Target, a YokE-like PH domain-containing protein from Arcobacteraceae: MKRTAFEKDSNSPLAELFLTVRDYVKICIGNNVIEKQNENTTTFFTKDGGYCYIKAYDEYIHIGWLRGKHLKDKYSLLSGTAKTIRGQKIVCFDKTTRETIRYYVEQTVMFLIEYNELKKIRNHIKNKIQLSL

Starting nanobody: QVQLVESGGGLVQAGGSLRLSCAASGFTVSSRMIGWYRQAPGKQRELVAAIFRNGDTYYADFVEGRFTISRGNAKNTVYLQMNSLSVEDTAVYYCATEEQLPGGISKTYWGQGTQVTVSS

Modelled complex:
Amino acid sequence: MKRTAFEKDSNSPLAELFLTVRDYVKICIGNNVIEKQNENTTTFFTKDGGYCYIKAYDEYIHIGWLRGKHLKDKYSLLSGTAKTIRGQKIVCFDKTTRETIRYYVEQTVMFLIEYNELKKIRNHIKNKIQLSL
Amino acid sequence: QVQLVESGGGLVQAGGSLRLSCAASGFTVSSRMIGWYRQAPGKQRELVAAIFRNGDTYYADFVEGRFTISRGNAKNTVYLQMNSLSVEDTAVYYCATEEQLPGGISKTYWGQGTQVTVSS
């Protein structure tokens, strides 16, 4: 009875584009990609953090970059005013579009590396403060 | 039932060529992405090349320029043409595809693998 967003999107008018973008996102992230399919989104993670979700609309595929505010947007394709998430619209699967998706995946990797290193440093400082009390 | 059967592996001298075949049954090769993967002893399985449902291709950085993935829709087969082989290409080569199952579950199907051995 309950359908996932993936099941809905993979049977939509843009199903071929949706599935092709999904496959490419997984390739760009690599072998350690974790795909979560629920009622609302199809979302991609690694153990280091979240990357993006994808969704099919009537005229485009939406990629929601979970760390979008923090990414360098050299292609000026990211839009939206959410706290961190920024959207990219995909209307075709050509060489230029593939380059942009790979770029935003790579920017997410760089952000997650830095974010997780800062988190380790912050926790180390907290632990030293607690031990000195 | 989805099945994938690799063939075309073997022993080849460095600088040589091989053509791998991945014969599919239970689905049409143009209906989903099919990837070639490899695994050398003591290493993780890694993606070599993929062909998307629309016919576009992807290659890992380490193989670009030397390998070509293609598909023959009439034979329901995906090929990997490997040229300029080196000892570092020695591995078992697998083809794989995903099937989406009801309830948000996906299943990856692997072939049995075909050994490629490159001698110096």

The site centres on the target helix bearing Leu19, Thr20, Arg22, Asp23, Tyr24, Lys26 and Ile27. The binder's CDR2 covers part of this helix and target Phe93, while CDR3 reaches target Arg22, Lys26, Phe6 and Gln37. Numbering is sequential along each chain, not by an antibody scheme. All structures and binding effects here are computed rather than measured.

## Mutant 1: R53S

R53S would impair recognition of the target. True?

Result: True, predicted recognition is greatly impaired. In CDR2, Arg53 lies against target Glu16 and Leu19 and forms a salt bridge with Asp23. Serine yields no reliable pose, perhaps because it is too small and polar to cover Leu19. The starting design remains the template, the best design so far.

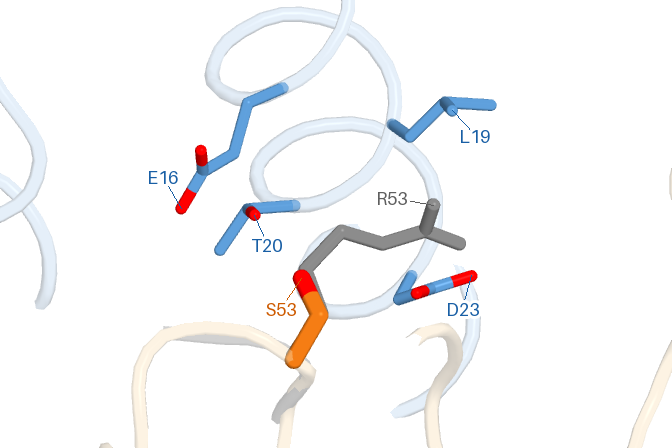
R53S overlaid on the template's pose, with the old side chain gray, the new one orange, and target Glu16, Leu19, Thr20 and Asp23 blue. Only one of the repeated predictions is pictured each time, with dashes for its possible hydrogen bonds; the description keeps to bonds found in a majority of the models.

## Mutant 2: S106T

What does S106T do to affinity for the target?

Result: It raises predicted affinity greatly. Ser106 in CDR3 has no consistent contact, and threonine only grazes target Arg22, Lys26, Glu35 and Gln37. This hardly explains the gain, though a branched side chain may steady the loop. S106T joins the template.

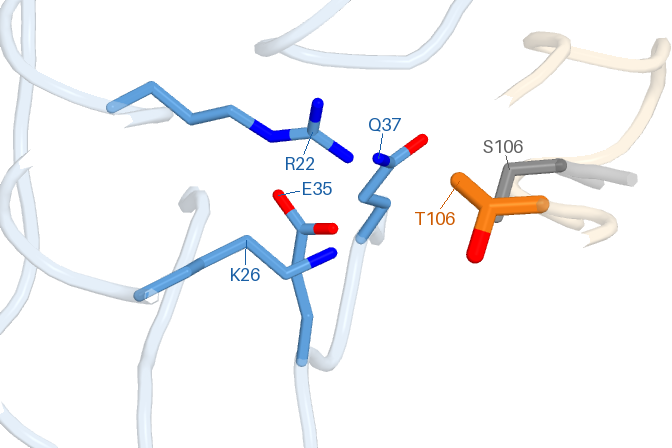
S106T beside target Arg22, Lys26, Glu35 and Gln37.

## Mutant 3: M33K

How does M33K alter the interaction with the target?

Result: The modelled interaction is greatly diminished. Met33 in CDR1 rests on target Asp23 and Ile27, whereas lysine keeps only Asp23. Binder Thr106 gains a hydrogen bond to target Arg22, but binder Glu98 now sits near the like charge of target Asp23. Partly burying lysine's charge may be costly. Met33 stays.

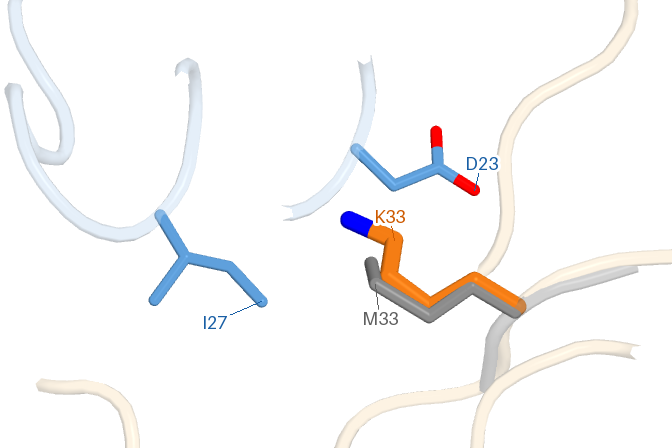
M33K beside target Asp23 and Ile27.

## Mutant 4: G104L

G104L would impair recognition. True?

Result: True, predicted recognition suffers badly. Gly104 in CDR3 just brushes target Thr4 and Gln37, and with leucine the binder cannot be placed confidently. The loop may need glycine's small size or backbone freedom. Gly104 stays.

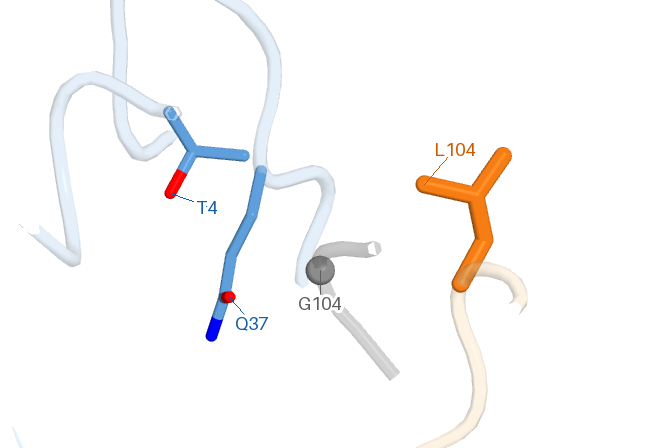
G104L overlaid on the template's pose, near target Thr4 and Gln37.

## Mutant 5: R53V

What does R53V do to affinity?

Result: It raises predicted affinity greatly. Valine gives up the salt bridge to target Asp23 but keeps the contact with Leu19. Binder Asn54 gains contact with target Thr20, while binder Met33 loses target Ile27. Taken with serine, this suggests that compact, nonpolar packing against Leu19 matters more than charge. The template is now S106T+R53V.

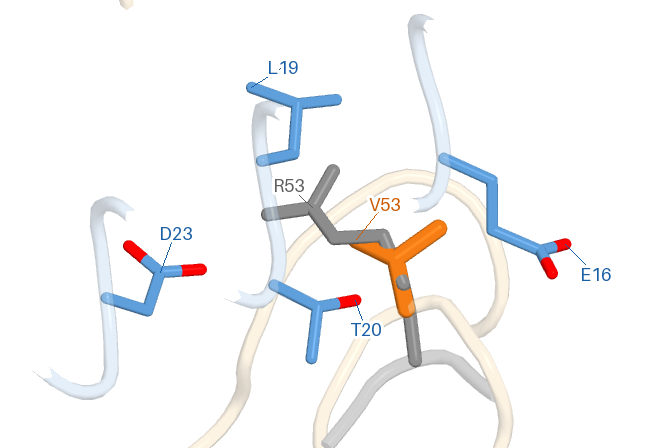
R53V beside target Glu16, Leu19, Thr20 and Asp23.

## Mutant 6: Q100Y

How does Q100Y alter the interaction?

Result: The computed interaction is diminished. Gln100 in CDR3 lies against target Phe6 and hydrogen-bonds to Gln37. Tyrosine keeps Phe6, reaches target Leu19 and Arg22, and hydrogen-bonds to Arg22 instead. Binder Glu98 also escapes the nearby charge of target Glu35. These gains apparently fail to offset the lost Gln37 bond or the ring's bulk. Gln100 stays.

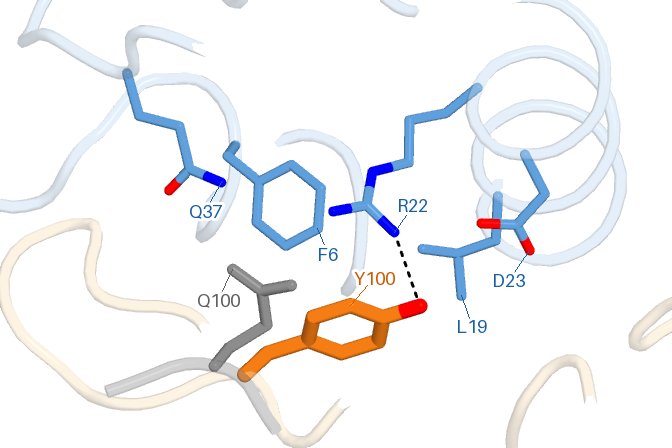
Q100Y among target Phe6, Leu19, Arg22, Asp23 and Gln37.

## Mutant 7: Y58F

Y58F would impair recognition. True?

Result: Not true; predicted recognition stays about steady. Tyr58 in CDR2 rests on target Ile27, and phenylalanine touches both Ile27 and Tyr24. The ring seems to suffice without its hydroxyl. The template keeps Tyr58.

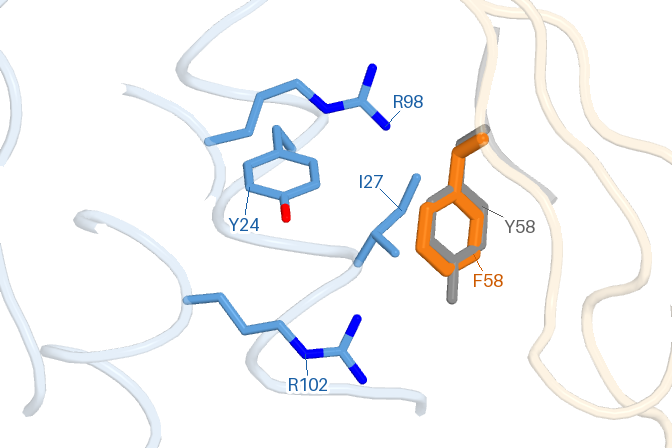
Y58F with target Tyr24, Ile27, Arg98 and Arg102.

## Mutant 8: G104T

What does G104T do to affinity?

Result: It sharply reduces predicted affinity. Threonine presses against target Gln37, which glycine only skims. Since leucine also fares badly, the likely cost is fitting a side chain into this part of the loop. Gly104 stays.

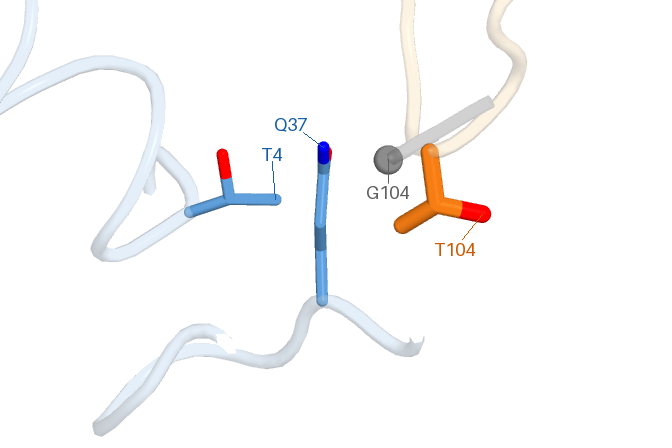
G104T near target Thr4 and Gln37.

## Mutant 9: F52N

How does F52N alter the interaction?

Result: The modelled interaction is greatly diminished. Phe52 in CDR2 nestles among target Thr20, Asp23, Tyr24, Ile27 and Phe93. Asparagine gives no dependable pose, probably because a small polar amide cannot fill this largely hydrophobic patch. Phe52 stays.

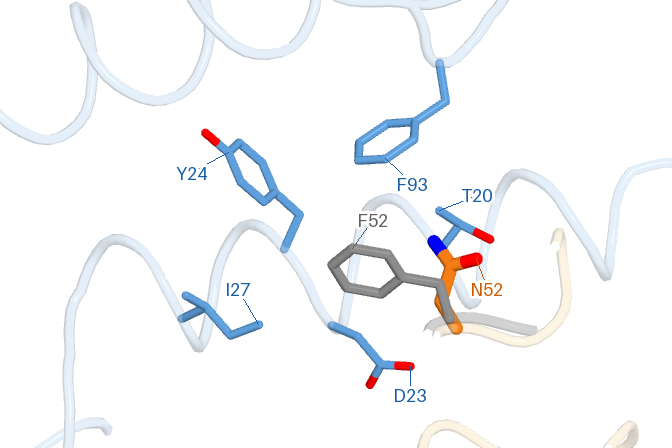
F52N overlaid on the template's pose, among target Thr20, Asp23, Tyr24, Ile27 and Phe93.

## Mutant 10: D56A

D56A would impair recognition. True?

Result: Not true; predicted recognition hardly changes. Asp56 in CDR2 touches target Phe93 and forms a salt bridge with target Arg98. Alanine retains only Phe93, so the bridge appears to add little, as is common for charge pairs exposed to water. The template keeps Asp56.

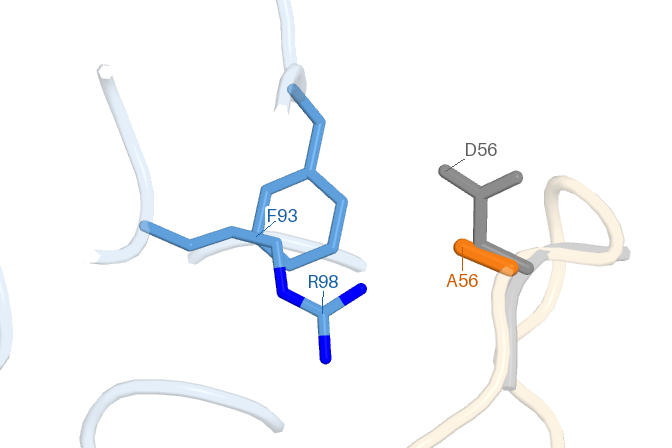
D56A beside target Phe93 and Arg98.

## Mutant 11: G103Q

What does G103Q do to affinity?

Result: It leaves predicted affinity about the same. Gly103 in CDR3 grazes target Thr4, while glutamine meets target Met1. Chain ends are often mobile, which may make that contact worth little. The substitution is not carried forward.

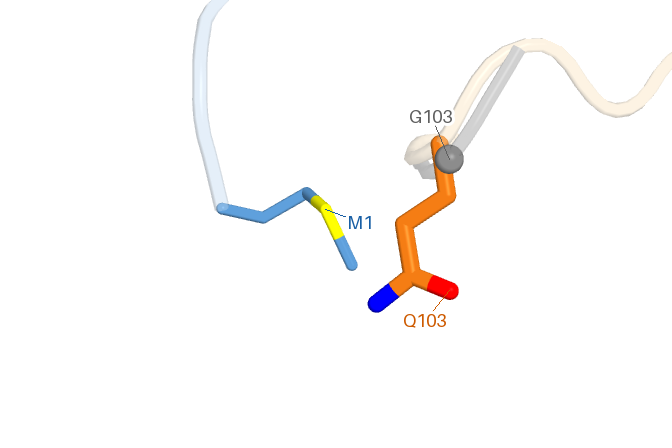
G103Q beside target Met1.

## Mutant 12: E98G

How does E98G alter the interaction?

Result: The computed interaction is greatly diminished. Glu98 in CDR3 forms salt bridges with target Arg22 and Lys26, despite the nearby acids Asp23 and Glu35. Glycine leaves no trustworthy pose. The bridges probably anchor the binder, although extra loop flexibility could also hurt. Glu98 stays.

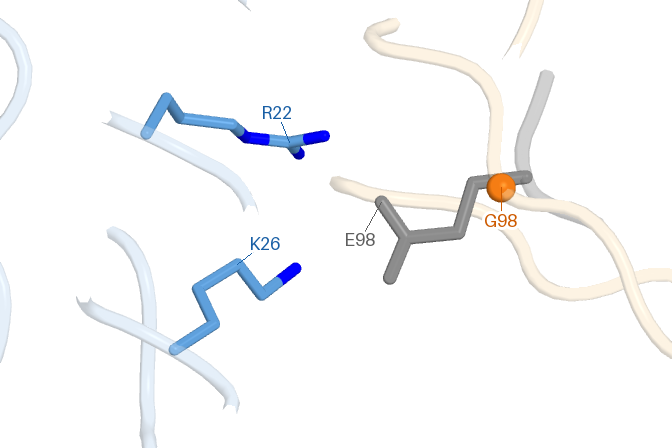
E98G overlaid on the template's pose, near target Arg22 and Lys26.

## Mutant 13: V53Y

V53Y would impair recognition. True?

Result: True, predicted recognition is far poorer. Tyrosine trades valine's contact with target Leu19 for one with Glu16, and binder Asn54 loses target Thr20. The ring seems too large to sit against Leu19. Val53 stays.

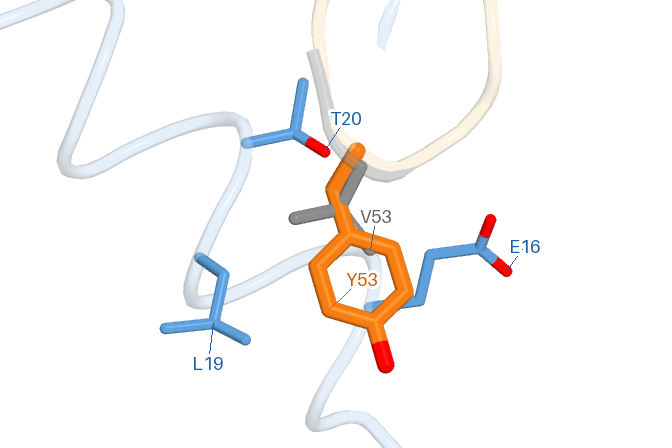
V53Y beside target Glu16, Leu19 and Thr20.

## Mutant 14: I105H

What does I105H do to affinity?

Result: It leaves expected affinity essentially alone. Either residue at this CDR3 position only brushes target Gln37, which may explain the tolerance. Binder Met33 regains target Ile27 without evident benefit. The template keeps Ile105.

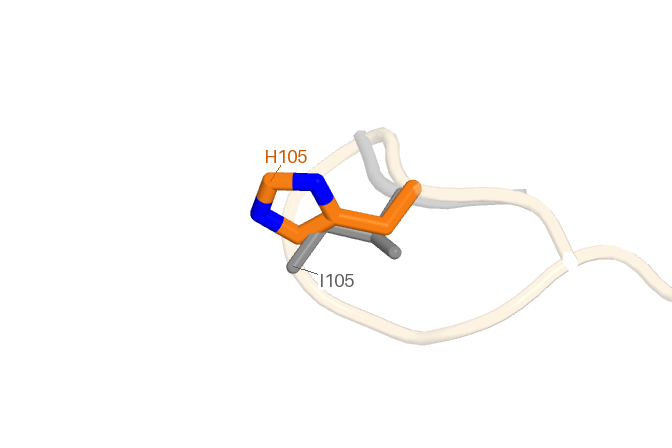
I105H, with no target residue near enough to draw.

## Mutant 15: P102H

How does P102H alter the interaction?

Result: The modelled interaction is roughly unaltered. Proline and histidine alike make only glancing contact with target Glu7, and CDR3 seems not to need proline's rigidity here. The template keeps Pro102.

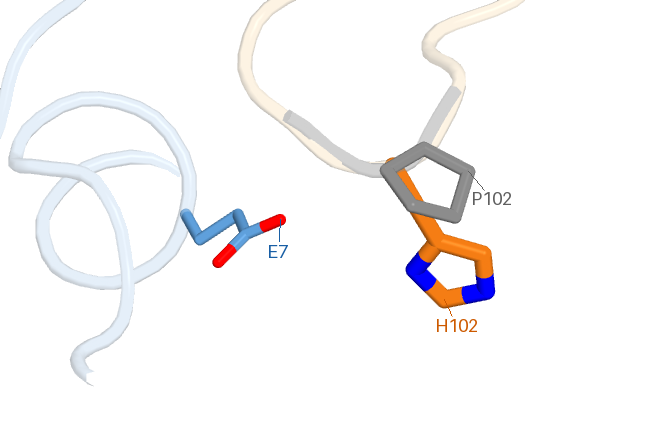
P102H near target Glu7.

## Mutant 16: D56W

D56W would impair recognition. True?

Result: Not true; predicted recognition holds about level. Tryptophan loses the salt bridge but spreads across target Tyr24, Phe93 and Arg98. Binder Met33 regains target Ile27, while binder Phe52 and Val53 lose target Phe93 and Leu19, respectively. Gains and losses plausibly cancel. The template keeps Asp56.

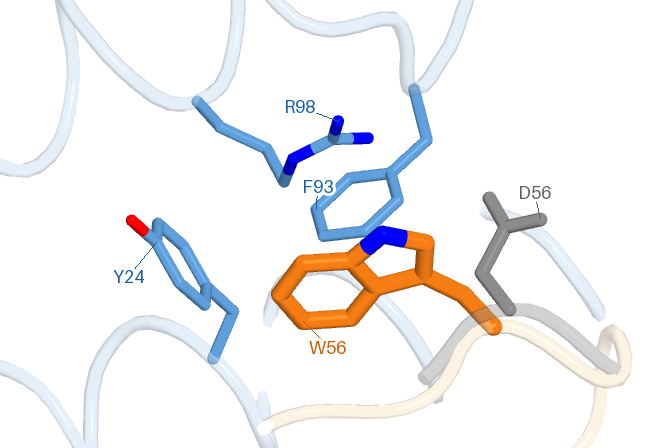
D56W against target Tyr24, Phe93 and Arg98.

## Mutant 17: N54Y

What does N54Y do to affinity?

Result: It sharply reduces predicted affinity. Asn54 in CDR2 touches target Glu16 and Thr20. Tyrosine keeps both, adding target Leu17, Phe93 and a backbone hydrogen bond with Thr20, while binder Val53 gains target Glu16. The contacts do not explain the drop; strain from fitting the ring is one possibility. Asn54 stays.

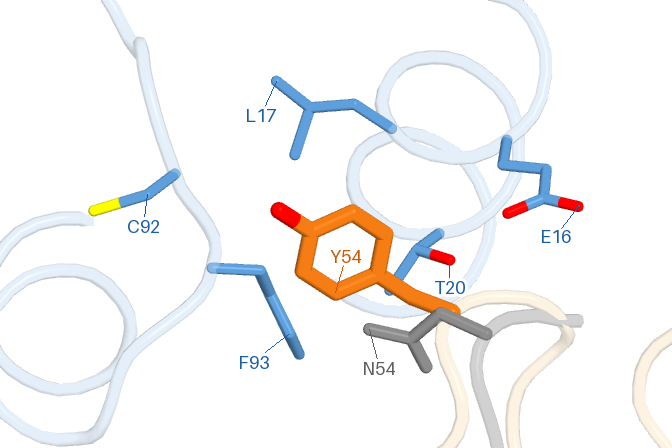
N54Y among target Glu16, Leu17, Thr20, Cys92 and Phe93.

## The final design and what the target wants

The best design is S106T+R53V, predicted to bind far better than the start, with a confidently modelled interface.

Final sequence: QVQLVESGGGLVQAGGSLRLSCAASGFTVSSRMIGWYRQAPGKQRELVAAIFVNGDTYYADFVEGRFTISRGNAKNTVYLQMNSLSVEDTAVYYCATEEQLPGGITKTYWGQGTQVTVSS

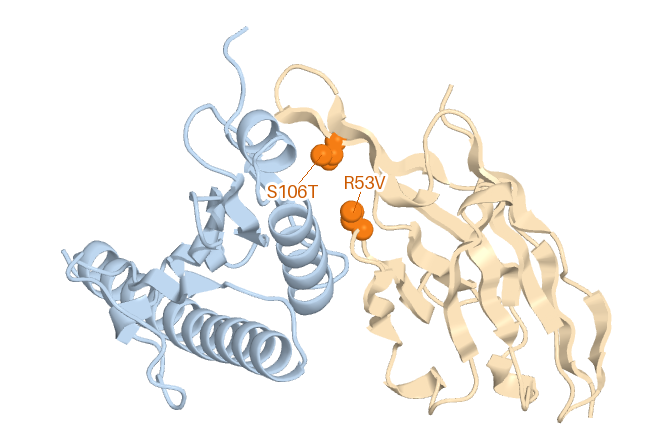
The whole final complex, with the target pale blue, the binder pale orange and the side chains changed by S106T+R53V as orange spheres.

The predictions favor two anchors on the binder: aromatic Phe52 in the patch around target Tyr24, Ile27 and Phe93, and acidic Glu98 paired with target Arg22 and Lys26. They also favor compact, nonpolar valine at binder position 53 against target Leu19, and threonine at binder position 106. Binder Met33, Asn54, Gln100 and Gly104 each outperform the replacements tried.

Binder positions 56, 58, 102, 103 and 105 tolerate the substitutions tried, without clear gain. The predictions argue against removing either anchor, placing lysine at 33 or serine at 53, adding a side chain at 104, or putting tyrosine at 53, 54 or 100, even where it makes more contacts.